The surface this nanobody covers is a short helix end and the loop that follows it, together with part of a neighbouring strand, and it mixes acidic side chains with hydrophobic ones. It belongs to UPF0250 protein HKO88_09215 from a Xanthomonadales bacterium. All structures and binding outcomes here are computed, not measured.

Target sequence: MASVNPPKNTQNEQETLFEFPCKFPVKAMGRDEKSLEALVTGIVLRHAELWMDEPVTTIPSSSGTYLSVTVTIEATSKPQLDRIYQDLTDCEQVLIAL

Starting binder: QVKLEESGGGLVQAGRSLRLSCAASEHTSDKYTMGWFRQAPGKERESVAVIFRTGGSTSYADSVKGRFTISRDNAKKTLYLQMNSLKPEDTAVYYCAAREYGSADFSSWGQGTQVTVSS

Here is the predicted structure of the unmutated complex.
Amino acid sequence: MASVNPPKNTQNEQETLFEFPCKFPVKAMGRDEKSLEALVTGIVLRHAELWMDEPVTTIPSSSGTYLSVTVTIEATSKPQLDRIYQDLTDCEQVLIAL
Amino acid sequence: QVKLEESGGGLVQAGRSLRLSCAASEHTSDKYTMGWFRQAPGKERESVAVIFRTGGSTSYADSVKGRFTISRDNAKKTLYLQMNSLKPEDTAVYYCAAREYGSADFSSWGQGTQVTVSS
């Protein structure tokens, strides 16, 4: 199961720092280069749109063991982000979601 | 696929304004994110402005912030780009484009309209 790192512990404690809509880089790490990018992209774009035309990027770790996939979105609410991170956590191939 | 047709390009002196229009074959506001892109001679096509599927939310390239405004008129099925304080470096072919919700790509494109800014 992926580790999820939500923006705040509770929605009521946020937040002078989160103003929606905002540019938000959703990152997910795991193995399996080809499958991981497609899975992460599909999960994220089910709930959000890419920020402008920013491409989805995938960067291998220095050891080559892991991939980090970044999907930069227009984030429109905390519940939206929560749904994205929940679905990433439920994805077996995602080890860490940031 | 939505069909898109740009108009309003032309020759304009630096410091002046121009408004581009993009006519769409169907309503876009609840189905498509719309954008303006441009391509100068010898350069890659770049995004200029995006208006997200549900109105009000917009984003701009840094080079045009404060000078350009994207908007849409849903009744007329028309996307606009208001270009103020034009500079010679704004010279390009300008394209209107549409992206469906859930897609990573802008897949519908207009033919382009030339904007030339003289000094």

At the start, binder R99 in CDR3 forms a salt bridge with target E49 and hydrogen bonds to the backbone of L50 and M52. Binder T33 in CDR1 also bonds to E49. In CDR2, V50 rests on target M52, F52 on E49 and E74, and S59 on W51 and M52, while S57 bonds to E74. Framework residues F37 and S47 meet target D53. Each candidate makes swaps in the binder and is compared with the baseline, the best design so far.

With F52→E + S103→T, the binder likely ranks below the baseline. The ring at CDR2 position 52 lies against target E49 and E74, and CDR3 S103 grazes L45. The candidate has no reliable pose. A carboxylate between two target glutamates is plausibly repelled, though the effects of the two swaps cannot be separated.

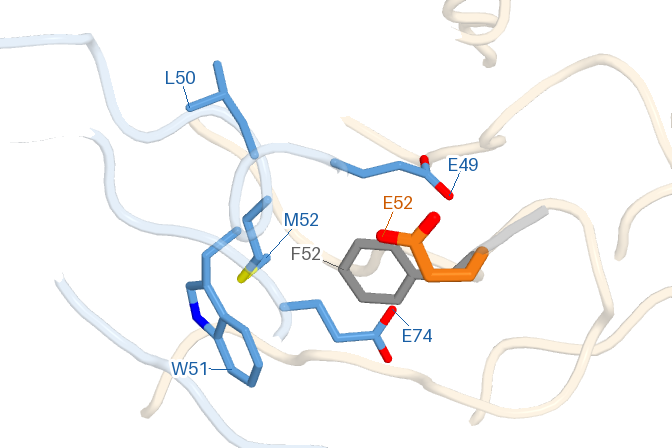
F52→E laid onto the earlier pose, with the old side chain gray, the new one orange and target E49, M52 and E74 blue. Throughout, dashed lines are the polar contacts of just the one model drawn; the description keeps to bonds found in a majority of the models.

The binder is altered by S57→Y, and its predicted grip on the target loosens. The small CDR2 serine hydrogen bonds to target E74, whereas the tyrosine version cannot be placed with confidence. Tyrosine keeps a hydroxyl but probably holds it too far out to make the same bond.

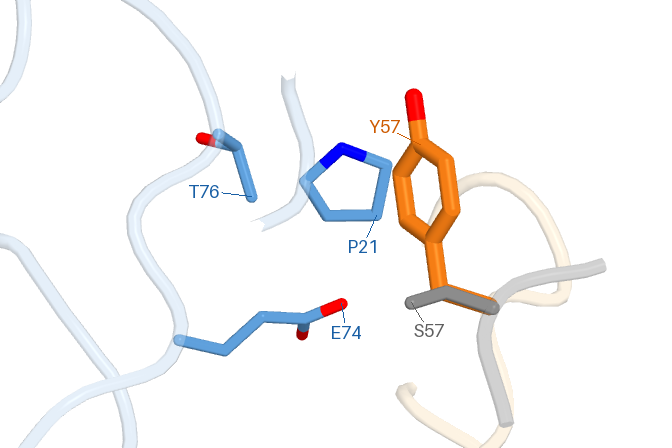
S57→Y beside target P21, E74 and T76.

Binding-wise, the S59→Y variant is predicted to be impaired. Serine at this CDR2 position sits against target W51 and M52. An aromatic ring might seem a natural partner for them, but the docking becomes uncertain, perhaps for lack of room.

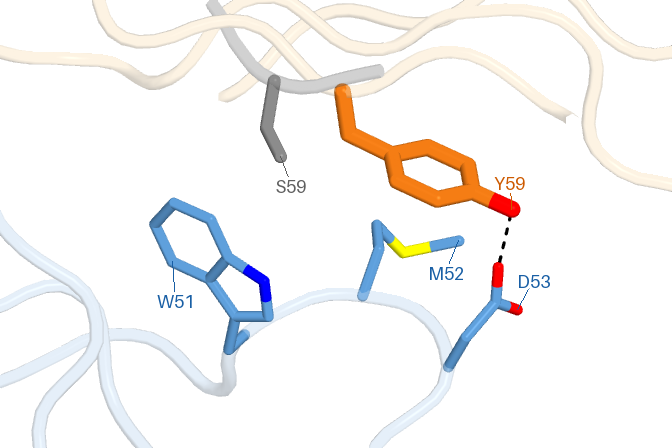
S59→Y with target W51, M52 and D53.

With A104→W, the binder is expected to fall below the baseline. The CDR3 alanine only brushes target L45 and L50. Tryptophan offers those leucines more hydrophobic surface, yet no dependable complex emerges, which suggests that the loop cannot accommodate its bulk.

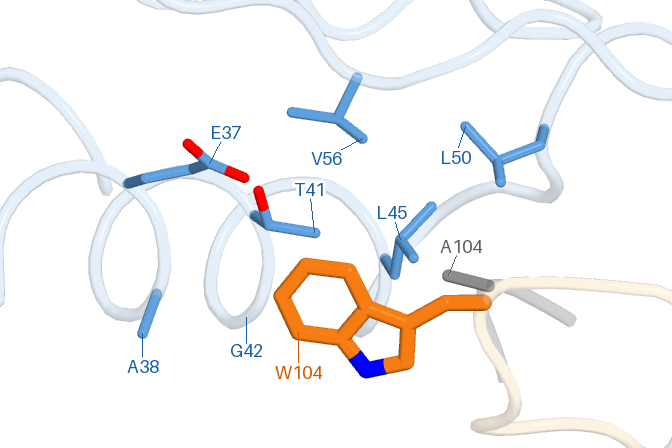
A104→W near target T41, L45, L50 and V56.

The swap S107→G leaves the modelled grip about as it was. Neither residue at this CDR3 position keeps a lasting contact with the target, and any flexibility that glycine adds seems to matter little. The baseline retains serine.

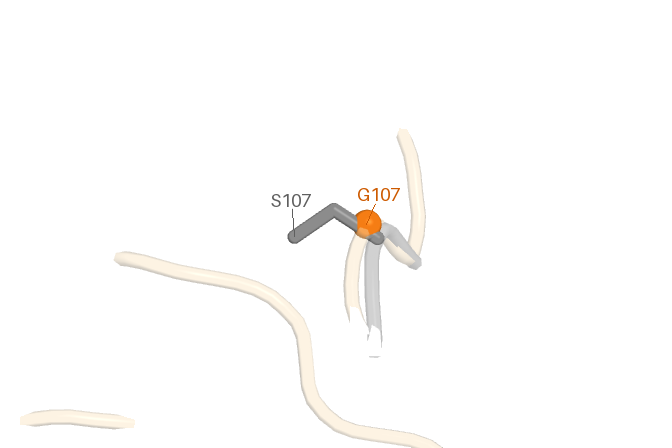
S107→G, with no target residue near enough to draw.

For F52→L + S103→T, computed binding is impaired. Leucine replaces the ring lying on target E49 and E74, threonine adds a methyl group near L45, and the binder no longer settles convincingly. No charge is introduced this time, so the cause could be the lost ring, the threonine or both.

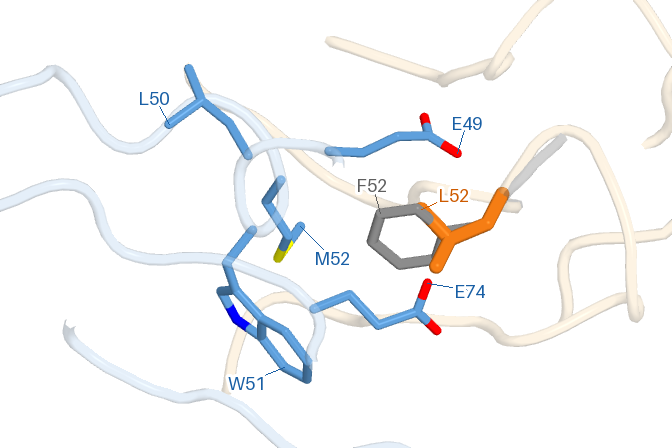
F52→L laid onto the earlier pose, with target E49, M52 and E74.

With F106→W, the binder likely ranks above the baseline. Both rings at this CDR3 position make only glancing contact with target M52 and D53. Elsewhere, binder S47 gains packing against D53, while R99 loses its salt bridge to E49. The larger ring may adjust how the framework sits, but the contacts do not clearly explain the gain. W106 is carried forward.

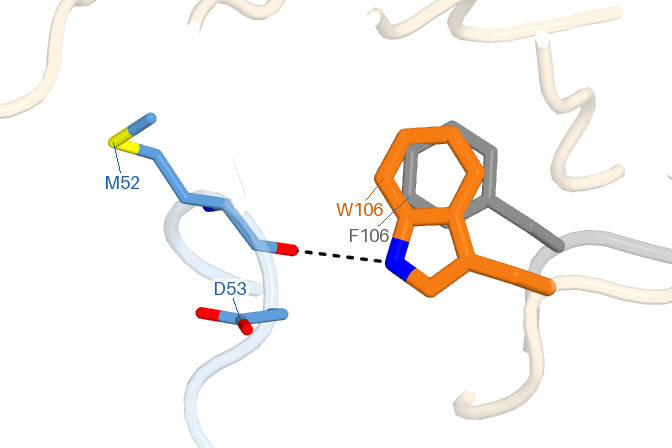
F106→W next to target M52 and D53.

The binder is altered by F52→L alone, and its predicted grip stays about the same. Leucine keeps the ring's contacts with target E49, W51 and E74 and adds M52. Binder R53 gains a salt bridge to E49 and T54 a hydrogen bond to E74, but S59 leaves W51, and Y101 moves its bond from the backbone of target R46 to that of H47. These changes appear to cancel, and F52 stays. The result casts suspicion on S103→T in the earlier pair, although the baseline has changed since then.

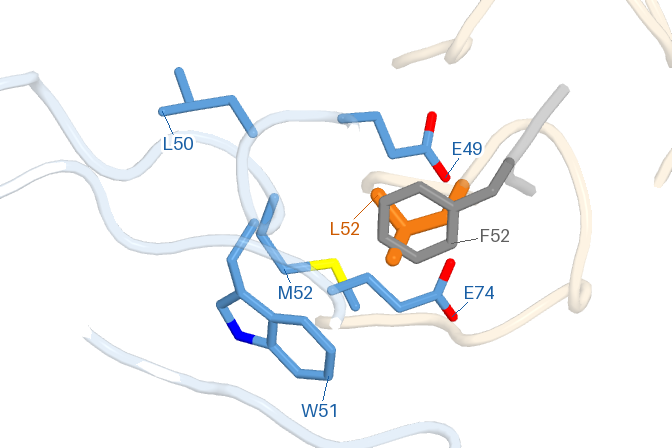
F52→L among target E49, W51, M52 and E74.

In predicted binding, the S57→Y variant of the W106 baseline is greatly impaired. Again the serine that bonds to target E74 is removed, and again no trustworthy pose results. W106 apparently does nothing to make room for a ring here.

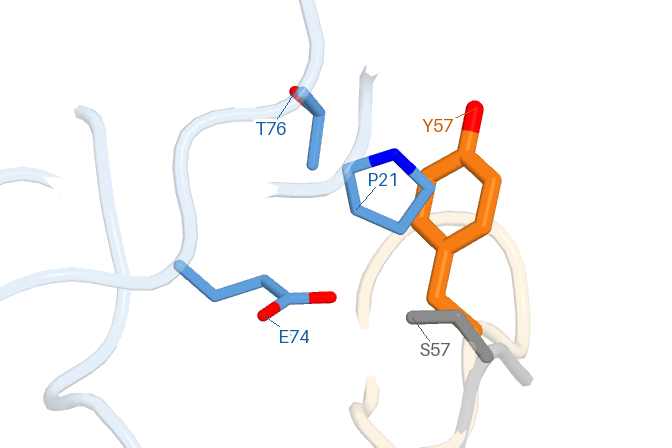
S57→Y with target P21, E74 and T76.

With R53→K + Y101→F, the binder is expected to outrank the baseline. In CDR3, Y101 hydrogen bonds to the backbone of target R46, whereas phenylalanine lies along R46, H47, A48 and E49. CDR2 position 53 goes from a backbone hydrogen bond with E49 to a light touch, and binder R99 regains its salt bridge. Dropping the hydroxyl may let the ring settle on the helix end, but neither swap is tested alone. Both are carried forward.

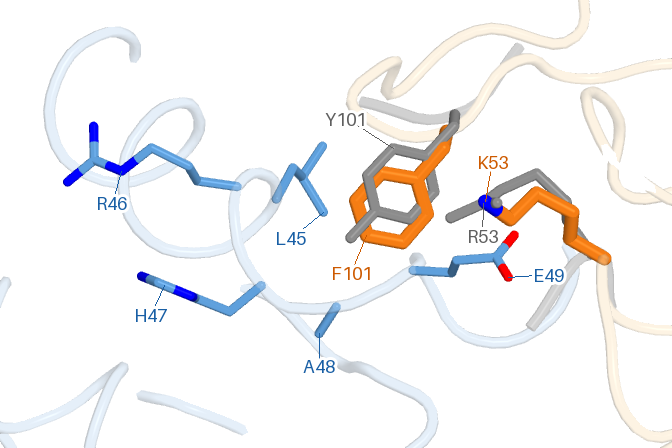
R53→K + Y101→F along target L45 to E49.

The swap R99→E loosens the modelled grip sharply. Arginine pairs with target E49, rests on L50 and bonds to the backbone of L50 and M52. Glutamate cannot donate those hydrogen bonds and brings a like charge toward E49, which probably explains why no credible complex forms.

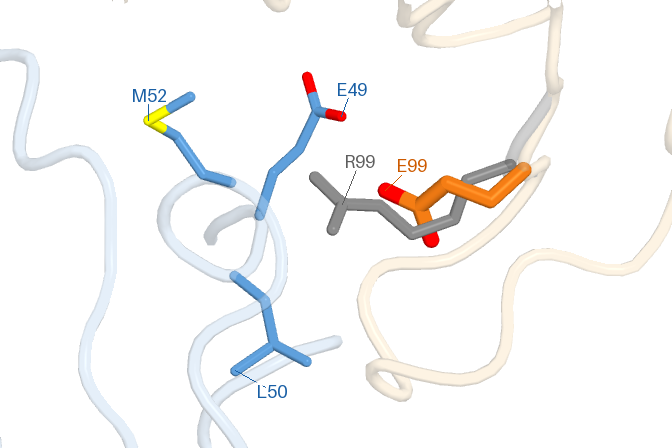
R99→E laid onto the earlier pose, with target E49, L50 and M52.

Binding-wise, the F52→Y variant is predicted to be improved. The ring still lies on target E49 and E74, and although it gives up contact with W51, it gains a hydrogen bond to the backbone of M52. The added hydroxyl seems to supply a polar anchor while preserving the aromatic fit. Y52 joins the baseline.

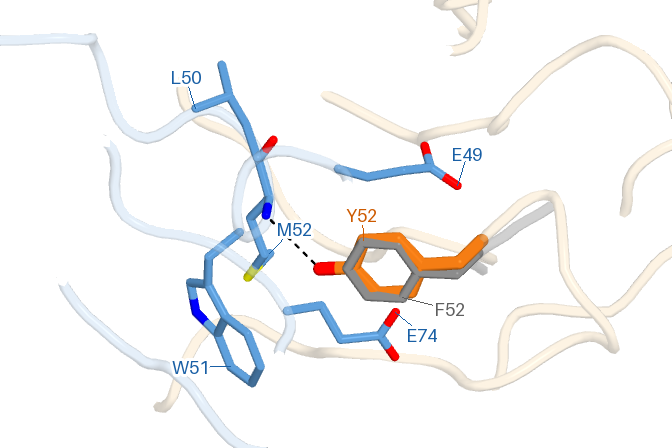
F52→Y with target E49, W51, M52 and E74.

With T33→L, the binder likely ranks far below the baseline. The CDR1 threonine hydrogen bonds to target E49, while leucine can only lean against it. The pose shifts, binder K53 loses the backbone bond to E49 that it makes in this baseline, and R99 loses both its salt bridge and its packing on L50. A larger, nonpolar group beside the carboxylate appears to upset the whole network.

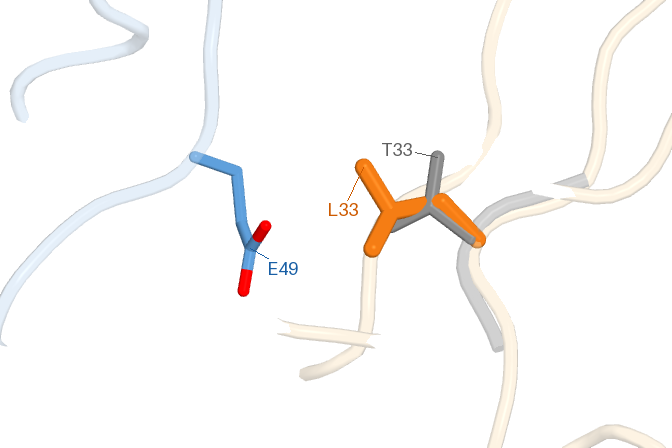
T33→L beside target E49.

The binder is altered by Y52→L + S57→V, and its computed grip is much looser. Both CDR2 hydroxyls go, from residues that bond to the target's M52 backbone and to E74 respectively. Neither aliphatic side chain can replace such a bond, which may be why the binder finds no secure placement.

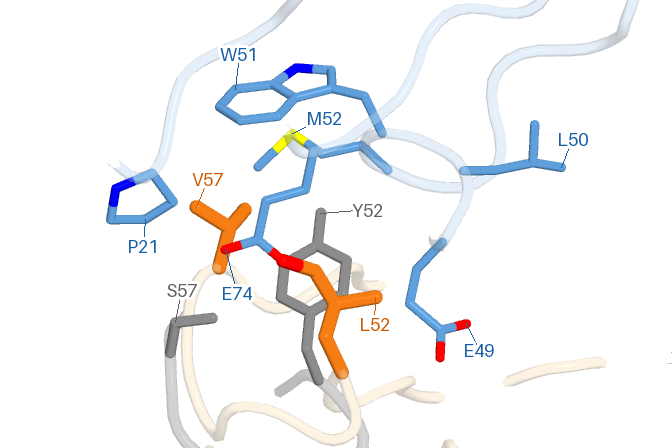
Y52→L + S57→V with target P21, E49, M52 and E74.

For S57→M + R99→I, predicted binding is severely impaired. Polar partners of target E74 and E49 both become hydrophobic, and the pose is left in doubt. Losing the arginine's salt bridge and backbone bonds could be enough, but the methionine's share is unknown.

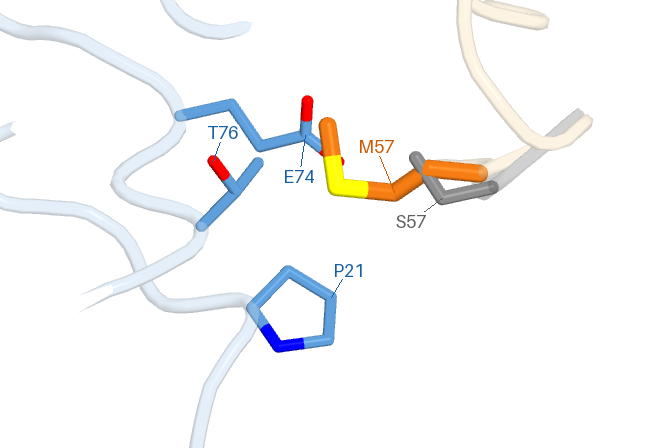
S57→M laid onto the earlier pose, near target P21, E74 and T76.

With Y52→L alone, the binder is expected to drop far below the baseline. Leucine touches target E49, M52 and E74 but makes no bond to the M52 backbone. Binder F37 also comes off D53, S59 comes off W51, and R99 loses its salt bridge. Leucine matched phenylalanine in an earlier baseline, so the cost here plausibly reflects the lost hydroxyl and perhaps the changed surroundings.

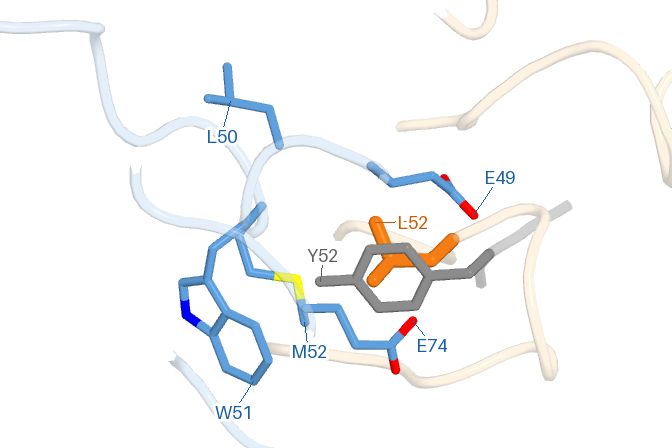
Y52→L among target E49, W51, M52 and E74.

The swap S57→H greatly loosens the predicted grip. Histidine keeps a hydrogen bond to target E74 and adds packing against P21, E74 and T76, so the contacts do not account for the loss. Together with the other swaps here, it suggests that serine's small size matters as well as its bond.

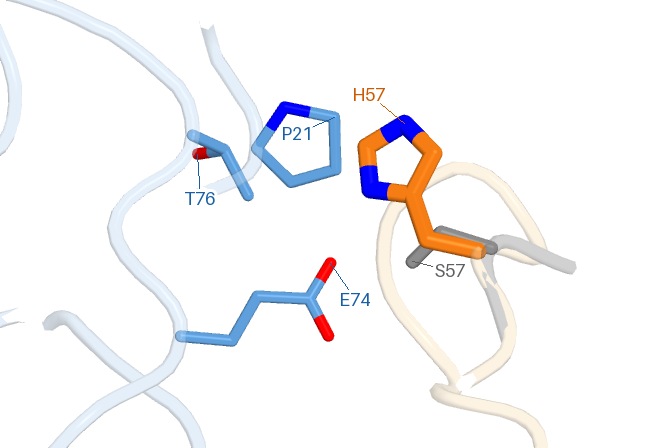
S57→H against target P21, E74 and T76.

Binding-wise, the K53→Y variant is computed to be impaired. Both residues hydrogen bond to target E49 through their backbone, so that contact offers no explanation. Losing a positive charge near an acidic patch is one possible cause.

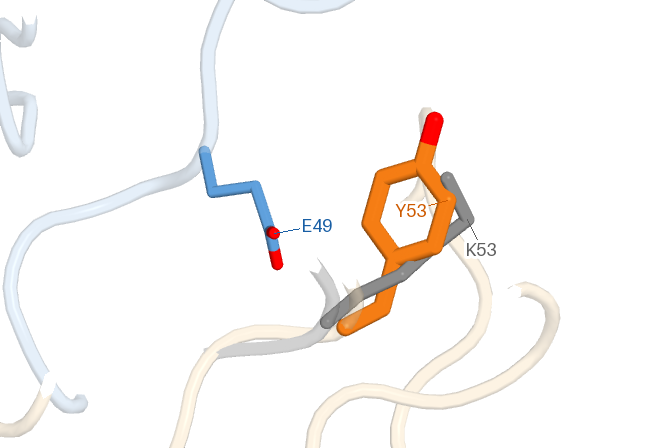
K53→Y beside target E49.

The best design overall carries F52→Y + R53→K + Y101→F + F106→W. It is predicted to bind far better than the starting nanobody, and its interface is modelled with moderate confidence.

Final binder: QVKLEESGGGLVQAGRSLRLSCAASEHTSDKYTMGWFRQAPGKERESVAVIYKTGGSTSYADSVKGRFTISRDNAKKTLYLQMNSLKPEDTAVYYCAAREFGSADWSSWGQGTQVTVSS

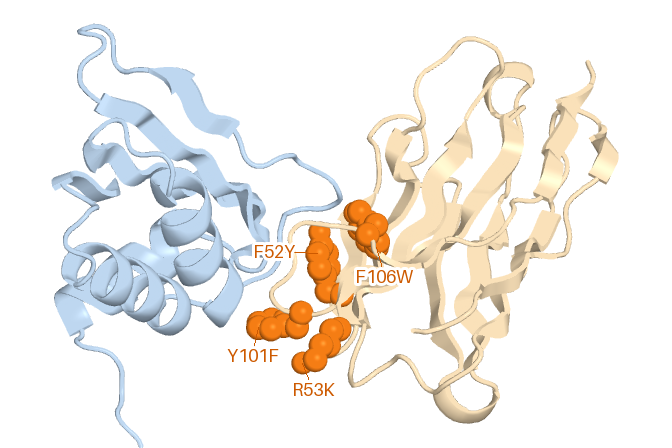
The final complex, with the target pale blue, the binder pale orange and side chains that differ from the start as orange spheres.

The predictions favor a binder that surrounds target E49 with polar partners and bonds to the backbone of the adjoining loop. That means arginine at binder position 99, a small hydroxyl residue at 33, and tyrosine at 52, which combines ring packing with a bond to target M52. Serine is preferred at 57, facing E74, and at 59, facing W51 and M52. Phenylalanine at 101, along the helix end, is favored together with lysine at 53, and tryptophan is favored at 106 despite its slight contact. Binder F37, S47 and V50 cover target D53 and M52, though no alternatives are tested there.

The predictions disfavor acidic side chains near target E49 and E74, nonpolar replacements for the hydrogen bonding side chains, and added bulk at binder positions 57, 59 and 104. On this surface, extra packing seems a poor trade for a well-placed polar contact.